User: The target is a universal stress protein from Chloroflexota.

Target sequence: MFHKILVAVDGSPTSSRAIDAAVDIAKHYNAKLCLLHAFPHVSDLLGTPEYERLLETRMLIGQSLIEAARTQVGDQADVDVQLLEGPPAQAILRVAEEENFDLIVMGSRGHSTLVGLLLGSVSNTVVQRAHCPVLVVH

Starting binder sequence: HPPVLVVRGRTVEEASAAGERQRPEIVLLFAREPDADPNAEVPGYERLTIVKLAKGRRHFIFRRR

The predicted pose of the binder on its target:
Amino acid sequence: MFHKILVAVDGSPTSSRAIDAAVDIAKHYNAKLCLLHAFPHVSDLLGTPEYERLLETRMLIGQSLIEAARTQVGDQADVDVQLLEGPPAQAILRVAEEENFDLIVMGSRGHSTLVGLLLGSVSNTVVQRAHCPVLVVH
Amino acid sequence: HPPVLVVRGRTVEEASAAGERQRPEIVLLFAREPDADPNAEVPGYERLTIVKLAKGRRHFIFRRR
């Protein structure tokens, strides 16, 4: 029985299909969804103006991705969002464990996954290390 | 797609002043201190997201109401 579902999103086609699968599961179990996006660390060694410009760009892109994902869910499920800085696999695993998620749903591949691989590095790491079930969507 | 005016502030006061003066569609609050108020608000703006960063820092994304 699933009550709290974490959905990793990155704007890729497999991520979009993962959202739909998570919505179907949440409707079946009356579960709460959390849509999570993590963007890479922005080094403060860039100096203040460059740091702030890059961080602004990543925050706005991330916000746009999360808003599109929330719109895709619509009123079909109870949904929250999280936007974080950090390595995606680590962010997913940490949030899932610390906030007691009982299912992780994610795309098999992201934007940067090499052609021919069944799993990207993020999904492979999450599958290997998660404390709860992981649904990988192609 | 028309460009979106975005301004940044490092304090609630700076972000609020920029929001009032420029009426940007988006205000970003770069609260670099780890103890920034999680309930930070900018008058006339809806808080969309609190972005969690390293060392407990938070940044805030606000959208014009």

Reply: The structures and binding outcomes here are model predictions, so experiments might show something different.

User: Does changing the binder's arginine 8 to isoleucine, alanine 31 to proline and threonine 49 to glutamine weaken its hold on the target?

Reply: Yes, the predicted hold is greatly reduced. Originally, Arg8 forms salt bridges with target Glu52 and Glu56, Thr49 hydrogen-bonds to target Gln63, and loop residue Ala31 has no stable contact. The variant cannot be placed reliably, so no single replacement can be blamed. The starting design remains the parent, the best design so far, on which the next variant is built.

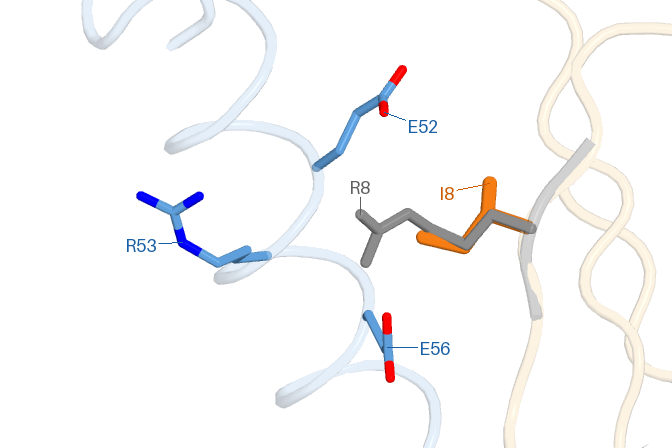
Arginine 8 to isoleucine, overlaid on the parent's pose, with the old side chain gray, the new one orange and target Glu52, Arg53 and Glu56 blue. Throughout, dashed lines are the polar contacts of just the one model drawn; the description keeps to bonds found in a majority of the models.

User: True or false: the leucine 5 to serine variant would outperform the parent in binding.

Reply: True, it is predicted to do so by a wide margin, and it becomes the parent. Neither side chain at this loop position touches the target consistently, so the contacts leave the gain unexplained.

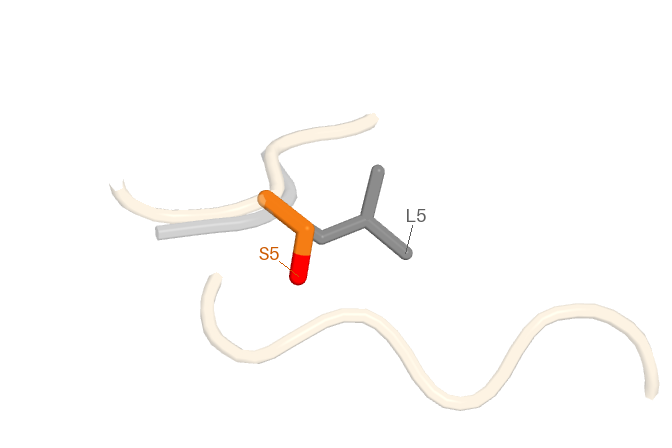
Leucine 5 to serine, with no target residue near enough to show.

User: For arginine 10 to histidine with alanine 36 to proline, which way does binding move?

Reply: Upward: predicted binding improves, and both loop replacements carry forward. Arg10's salt bridge to target Glu52 gives way to a hydrogen bond and packing from His10. Position 36 makes no lasting contact either way, though proline may stiffen its loop. Either replacement could be responsible.

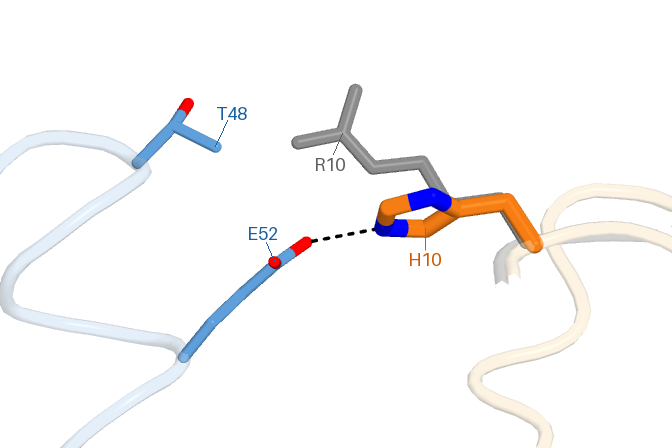
Arginine 10 to histidine, beside target Thr48 and Glu52.

User: Do alanine 18 to leucine, aspartate 35 to asparagine and alanine 54 to arginine loosen the hold?

Reply: No, the modelled hold becomes firmer, and all three join the parent. Ala54, on the third strand, offers only a backbone hydrogen bond to target Glu85. Arg54 keeps it and reaches further across the target, forming salt bridges with Asp44 and Glu85, resting against His41 and hydrogen-bonding to the Val42 backbone. Positions 18, in the helix, and 35, in a loop, have no regular target partner before or after. Arginine's match to this acidic patch is a plausible cause, though it is not tested alone.

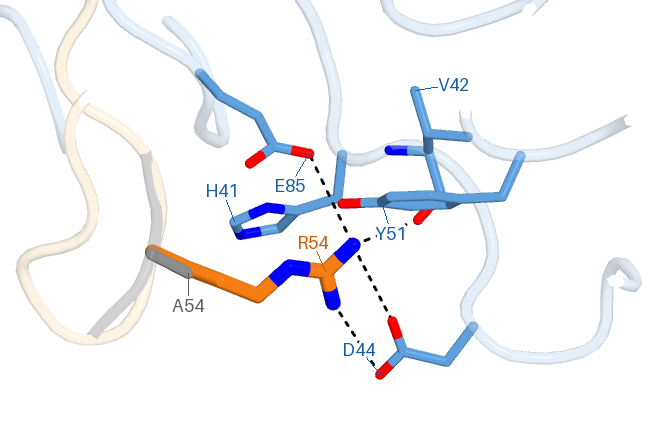
Alanine 54 to arginine, among target His41, Val42, Asp44 and Glu85.

User: True or false: leucine 53 to histidine would beat the parent.

Reply: False, it is predicted to bind far worse. On the third strand, Leu53 lies against target Leu55 and Glu85. Histidine adds a hydrogen bond to Glu85 but loses Leu55. Binder Lys52 also loses its links to target Gln82 and Glu99, and binder Val6 leaves target Leu60. A polar ring seems a poor substitute for leucine's hydrophobic contact.

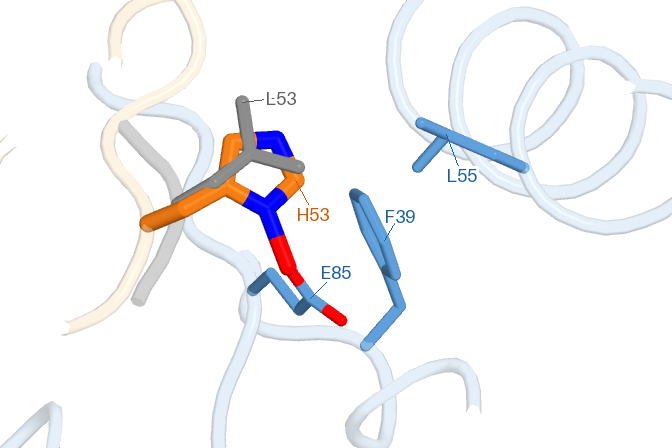
Leucine 53 to histidine, near target Phe39, Leu55 and Glu85.

User: For lysine 52 to arginine, give the direction of any change in binding.

Reply: There is essentially no predicted change, so lysine stays. Both residues pair their backbone with target Leu83 and Glu85, touch Leu84, hydrogen-bond to Gln82 and form a salt bridge with Glu99. Either long, positive side chain appears to suit this strand position.

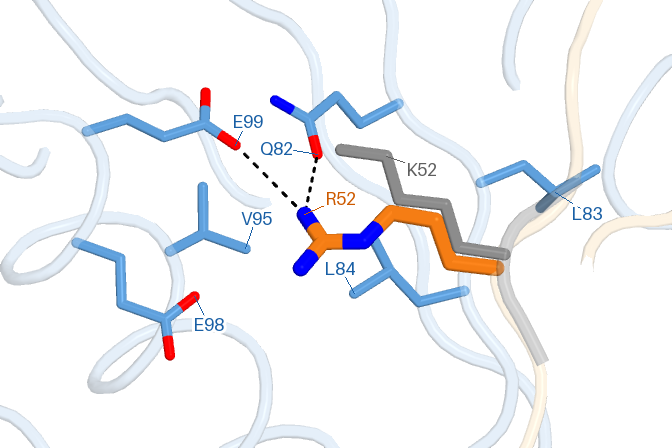
Lysine 52 to arginine, alongside target Gln82, Leu83, Leu84 and Glu99.

User: Is the hold reduced by arginine 8 to isoleucine, threonine 49 to glutamine and arginine 54 to alanine?

Reply: Yes, the computed hold is weaker. Ile8 only grazes target Glu52 and Glu56, Ala54 keeps just a faint contact with target Glu85, and binder Val6 slips off target Leu60. Gln49 preserves the hydrogen bond to target Gln63. Losing salt bridges at both acidic patches probably matters, but the effects cannot be separated.

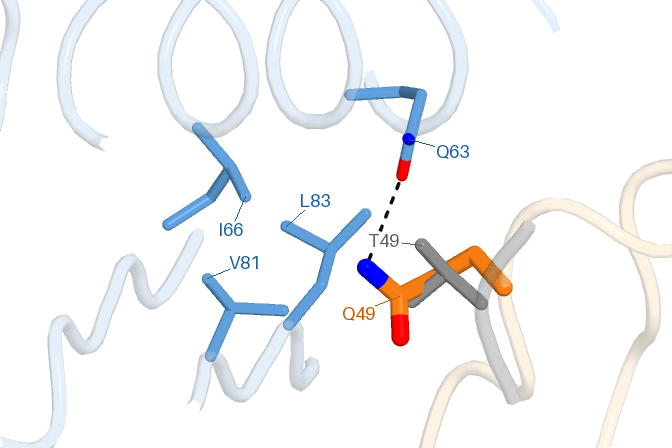
Threonine 49 to glutamine, near target Gln63, Ile66, Val81 and Leu83.

User: True or false: arginine 8 to valine, isoleucine 50 to valine and valine 51 to methionine together would outperform the parent.

Reply: False, predicted binding falls far short. Val8 cannot form arginine's salt bridges, and Val50 loses a marginal contact with target Leu83. Met51 retains target Phe39, Met59 and Leu83 and adds Leu84 and Glu85, yet neighboring binder Lys52 loses its backbone bond to Leu83. The extra bulk may disturb strand pairing, although the lost charge could also explain the drop.

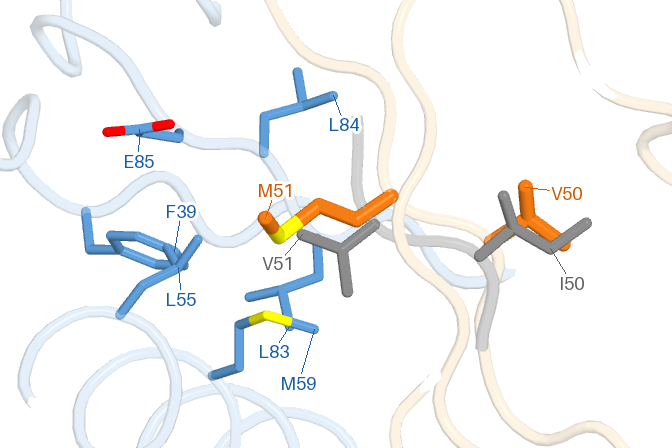
Valine 51 to methionine and isoleucine 50 to valine, with target Phe39, Met59 and Leu83 through Glu85.

User: In which direction does valine 6 to glutamate shift binding?

Reply: Downward: modelled binding deteriorates. Val6, on the first strand, nestles against target Glu56 and Leu60. Glutamate still touches Leu60 but brings a negative charge close to Glu56, so repulsion is the likely cost.

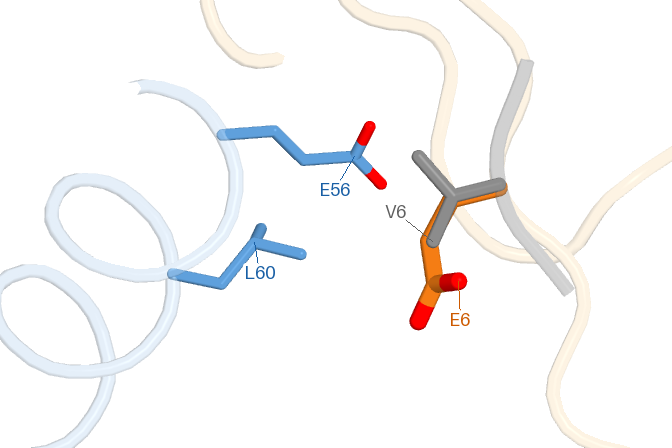
Valine 6 to glutamate, beside target Glu56 and Leu60.

User: Does leucine 28 to isoleucine with arginine 32 to valine weaken the hold?

Reply: Yes, the predicted hold is much weaker. On the second strand, Leu28 touches target Glu56, while Ile28 also reaches Met59 and Leu60. However, loop residue 32 loses its glancing contact with target Glu52, binder Phe30 leaves target Glu56, and binder Arg54 loses hydrogen bonds to target Val42 and Glu85. The pair may shift how the binder sits, outweighing the added packing.

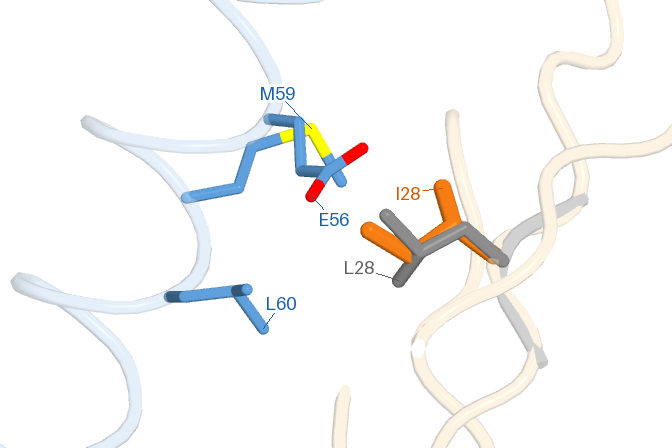
Leucine 28 to isoleucine, facing target Glu56, Met59 and Leu60.

User: True or false: leucine 53 to threonine with arginine 54 to alanine would bind better than the parent.

Reply: False, it is expected to underperform. Thr53 loses target Leu55, as histidine does, and Ala54 retains only a backbone bond to target Glu85. Binder Lys52 also lets go of target Gln82, Leu84 and Glu99, although binder Val51 picks up Leu84. Both shorter side chains could contribute.

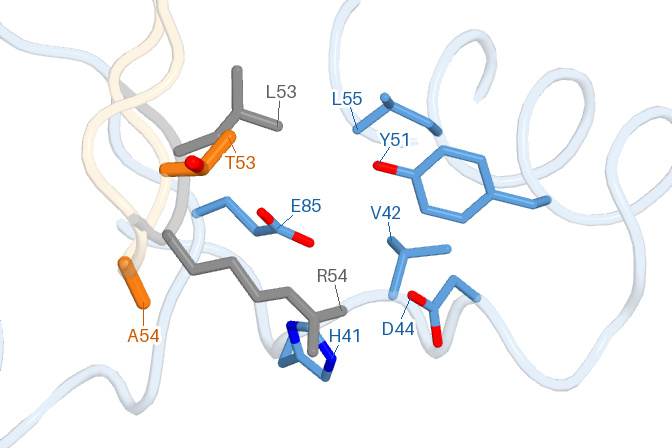
Leucine 53 to threonine and arginine 54 to alanine, near target His41, Asp44, Leu55 and Glu85.

User: For leucine 28 to lysine, threonine 49 to lysine and arginine 63 to asparagine, which way does binding go?

Reply: Downward: predicted binding deteriorates sharply. In the parent, Leu28 meets target Glu56, Thr49 bonds to target Gln63, and Arg63 forms a salt bridge with target Glu67. No dependable bound arrangement emerges for the variant, so its contacts cannot explain the loss.

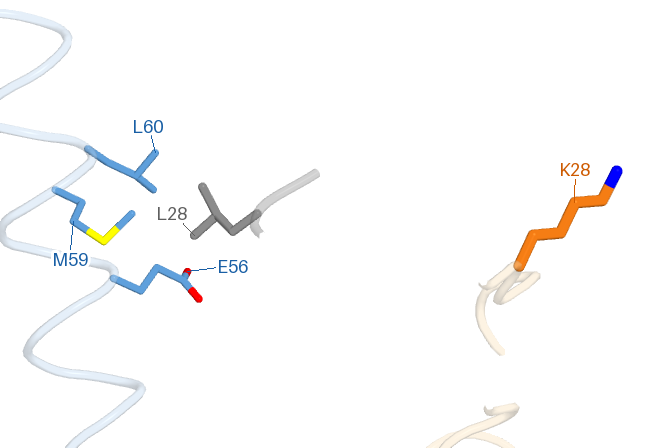
Leucine 28 to lysine, overlaid on the parent's pose beside target Glu56, Met59 and Leu60.

User: Does arginine 47 to leucine reduce the hold?

Reply: No, the computed hold is about the same, and the parent keeps arginine. Although this position lies on the third strand, neither side chain engages the target steadily, which fits the tie.

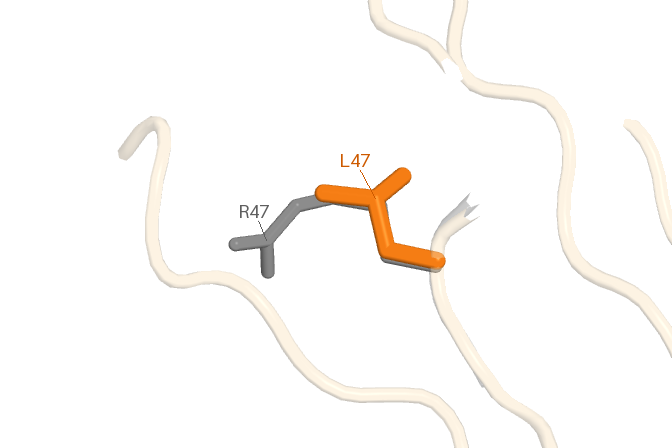
Arginine 47 to leucine, with no target residue within drawing range.

User: True or false: leucine 48 to aspartate with isoleucine 61 to leucine would outperform the parent.

Reply: False, it is predicted to underperform badly. Like leucine, Asp48 lies against target Gln63. It adds a hydrogen bond there, but binder Thr49 loses its own, and the new negative charge sits near target Glu67. On the fourth strand, Leu61 keeps target Gln63 but loses Met59. Repulsion, altered packing or both may be responsible.

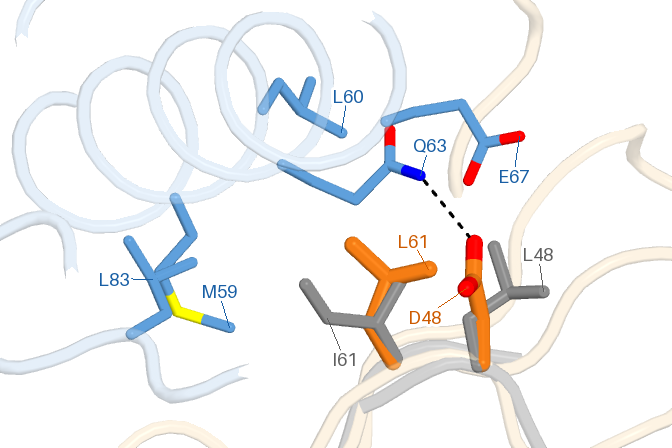
Leucine 48 to aspartate and isoleucine 61 to leucine, with target Met59, Gln63 and Glu67.

User: Give the direction of any binding change for valine 6 to isoleucine with arginine 54 to alanine.

Reply: Downward: modelled binding drops steeply. Ile6 keeps target Leu60 but loses Glu56, while Ala54 gives up arginine's network and scarcely reaches target Glu85. The other variants that remove Arg54 suffer less, hinting that isoleucine fits position 6 poorly, though none isolates it.

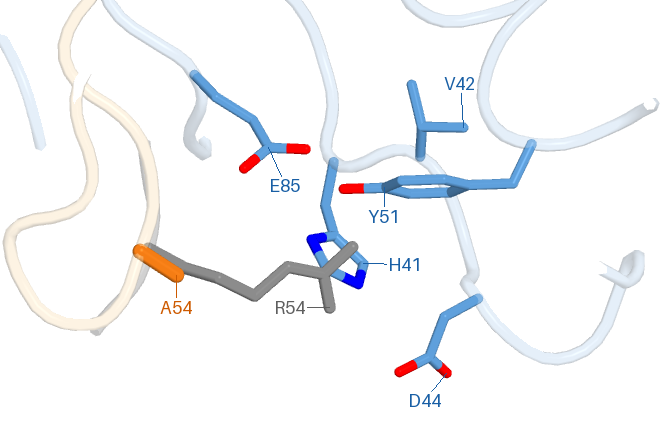
Arginine 54 to alanine, among target His41, Val42, Asp44 and Glu85.

User: Do leucine 48 to valine, isoleucine 61 to methionine and arginine 63 to asparagine loosen the hold?

Reply: Yes, the predicted hold is greatly reduced. The shorter Val48 only brushes target Gln63, and binder Asn63 loses the salt bridge to target Glu67. Met61 keeps target Met59 and Gln63 and adds Leu60, apparently without compensating. Each replacement's share is unknown.

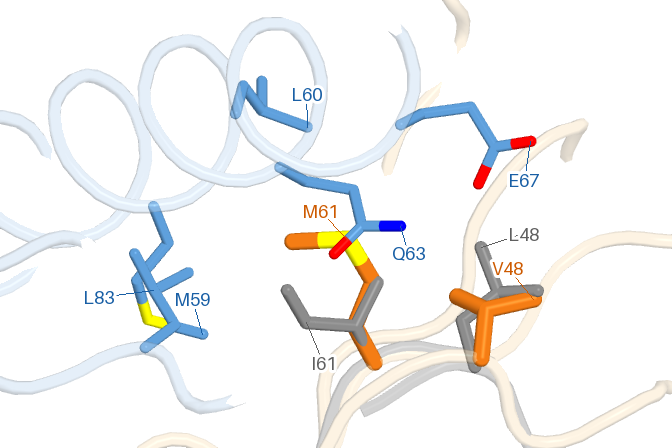
Isoleucine 61 to methionine and leucine 48 to valine, near target Met59, Leu60, Gln63 and Glu67.

User: Which design is best overall?

Reply: It combines leucine 5 to serine, arginine 10 to histidine, alanine 18 to leucine, aspartate 35 to asparagine, alanine 36 to proline and alanine 54 to arginine. It is predicted to bind far better than the start, with a confidently modelled interface.

Final sequence: HPPVSVVRGHTVEEASALGERQRPEIVLLFAREPNPDPNAEVPGYERLTIVKLRKGRRHFIFRRR

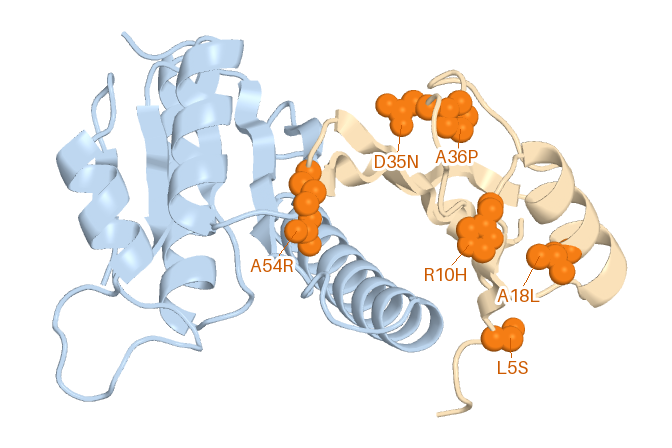
The whole final complex, with the target pale blue, the binder pale orange and side chains that differ from the start as orange spheres.

User: What does this target want from a binder?

Reply: The predictions favor a binder strand whose backbone pairs with target Leu83 and Glu85, with positive side chains meeting the surrounding acidic residues. Binder Arg8 faces target Glu52 and Glu56, Arg54 faces Asp44 and Glu85, Arg63 faces Glu67, and lysine or arginine at 52 faces Glu99.

Between them, the binder's hydrophobic Val6, Leu28, Phe30, Leu48, Val51, Leu53 and Ile61 cover the target helix around Leu55, Met59, Leu60 and Gln63, while its His10 and Thr49 supply hydrogen bonds. Single replacements support Val6, Leu53 and, for reasons the contacts do not reveal, Ser5. Most other preferences rest on combined replacements or contacts alone.

The predictions argue against placing negative charges near target Glu56 or Glu67, putting polar residues at binder position 53, and stripping out the arginines at 8, 54 and 63. They also caution against adding local packing at the expense of existing backbone hydrogen bonds.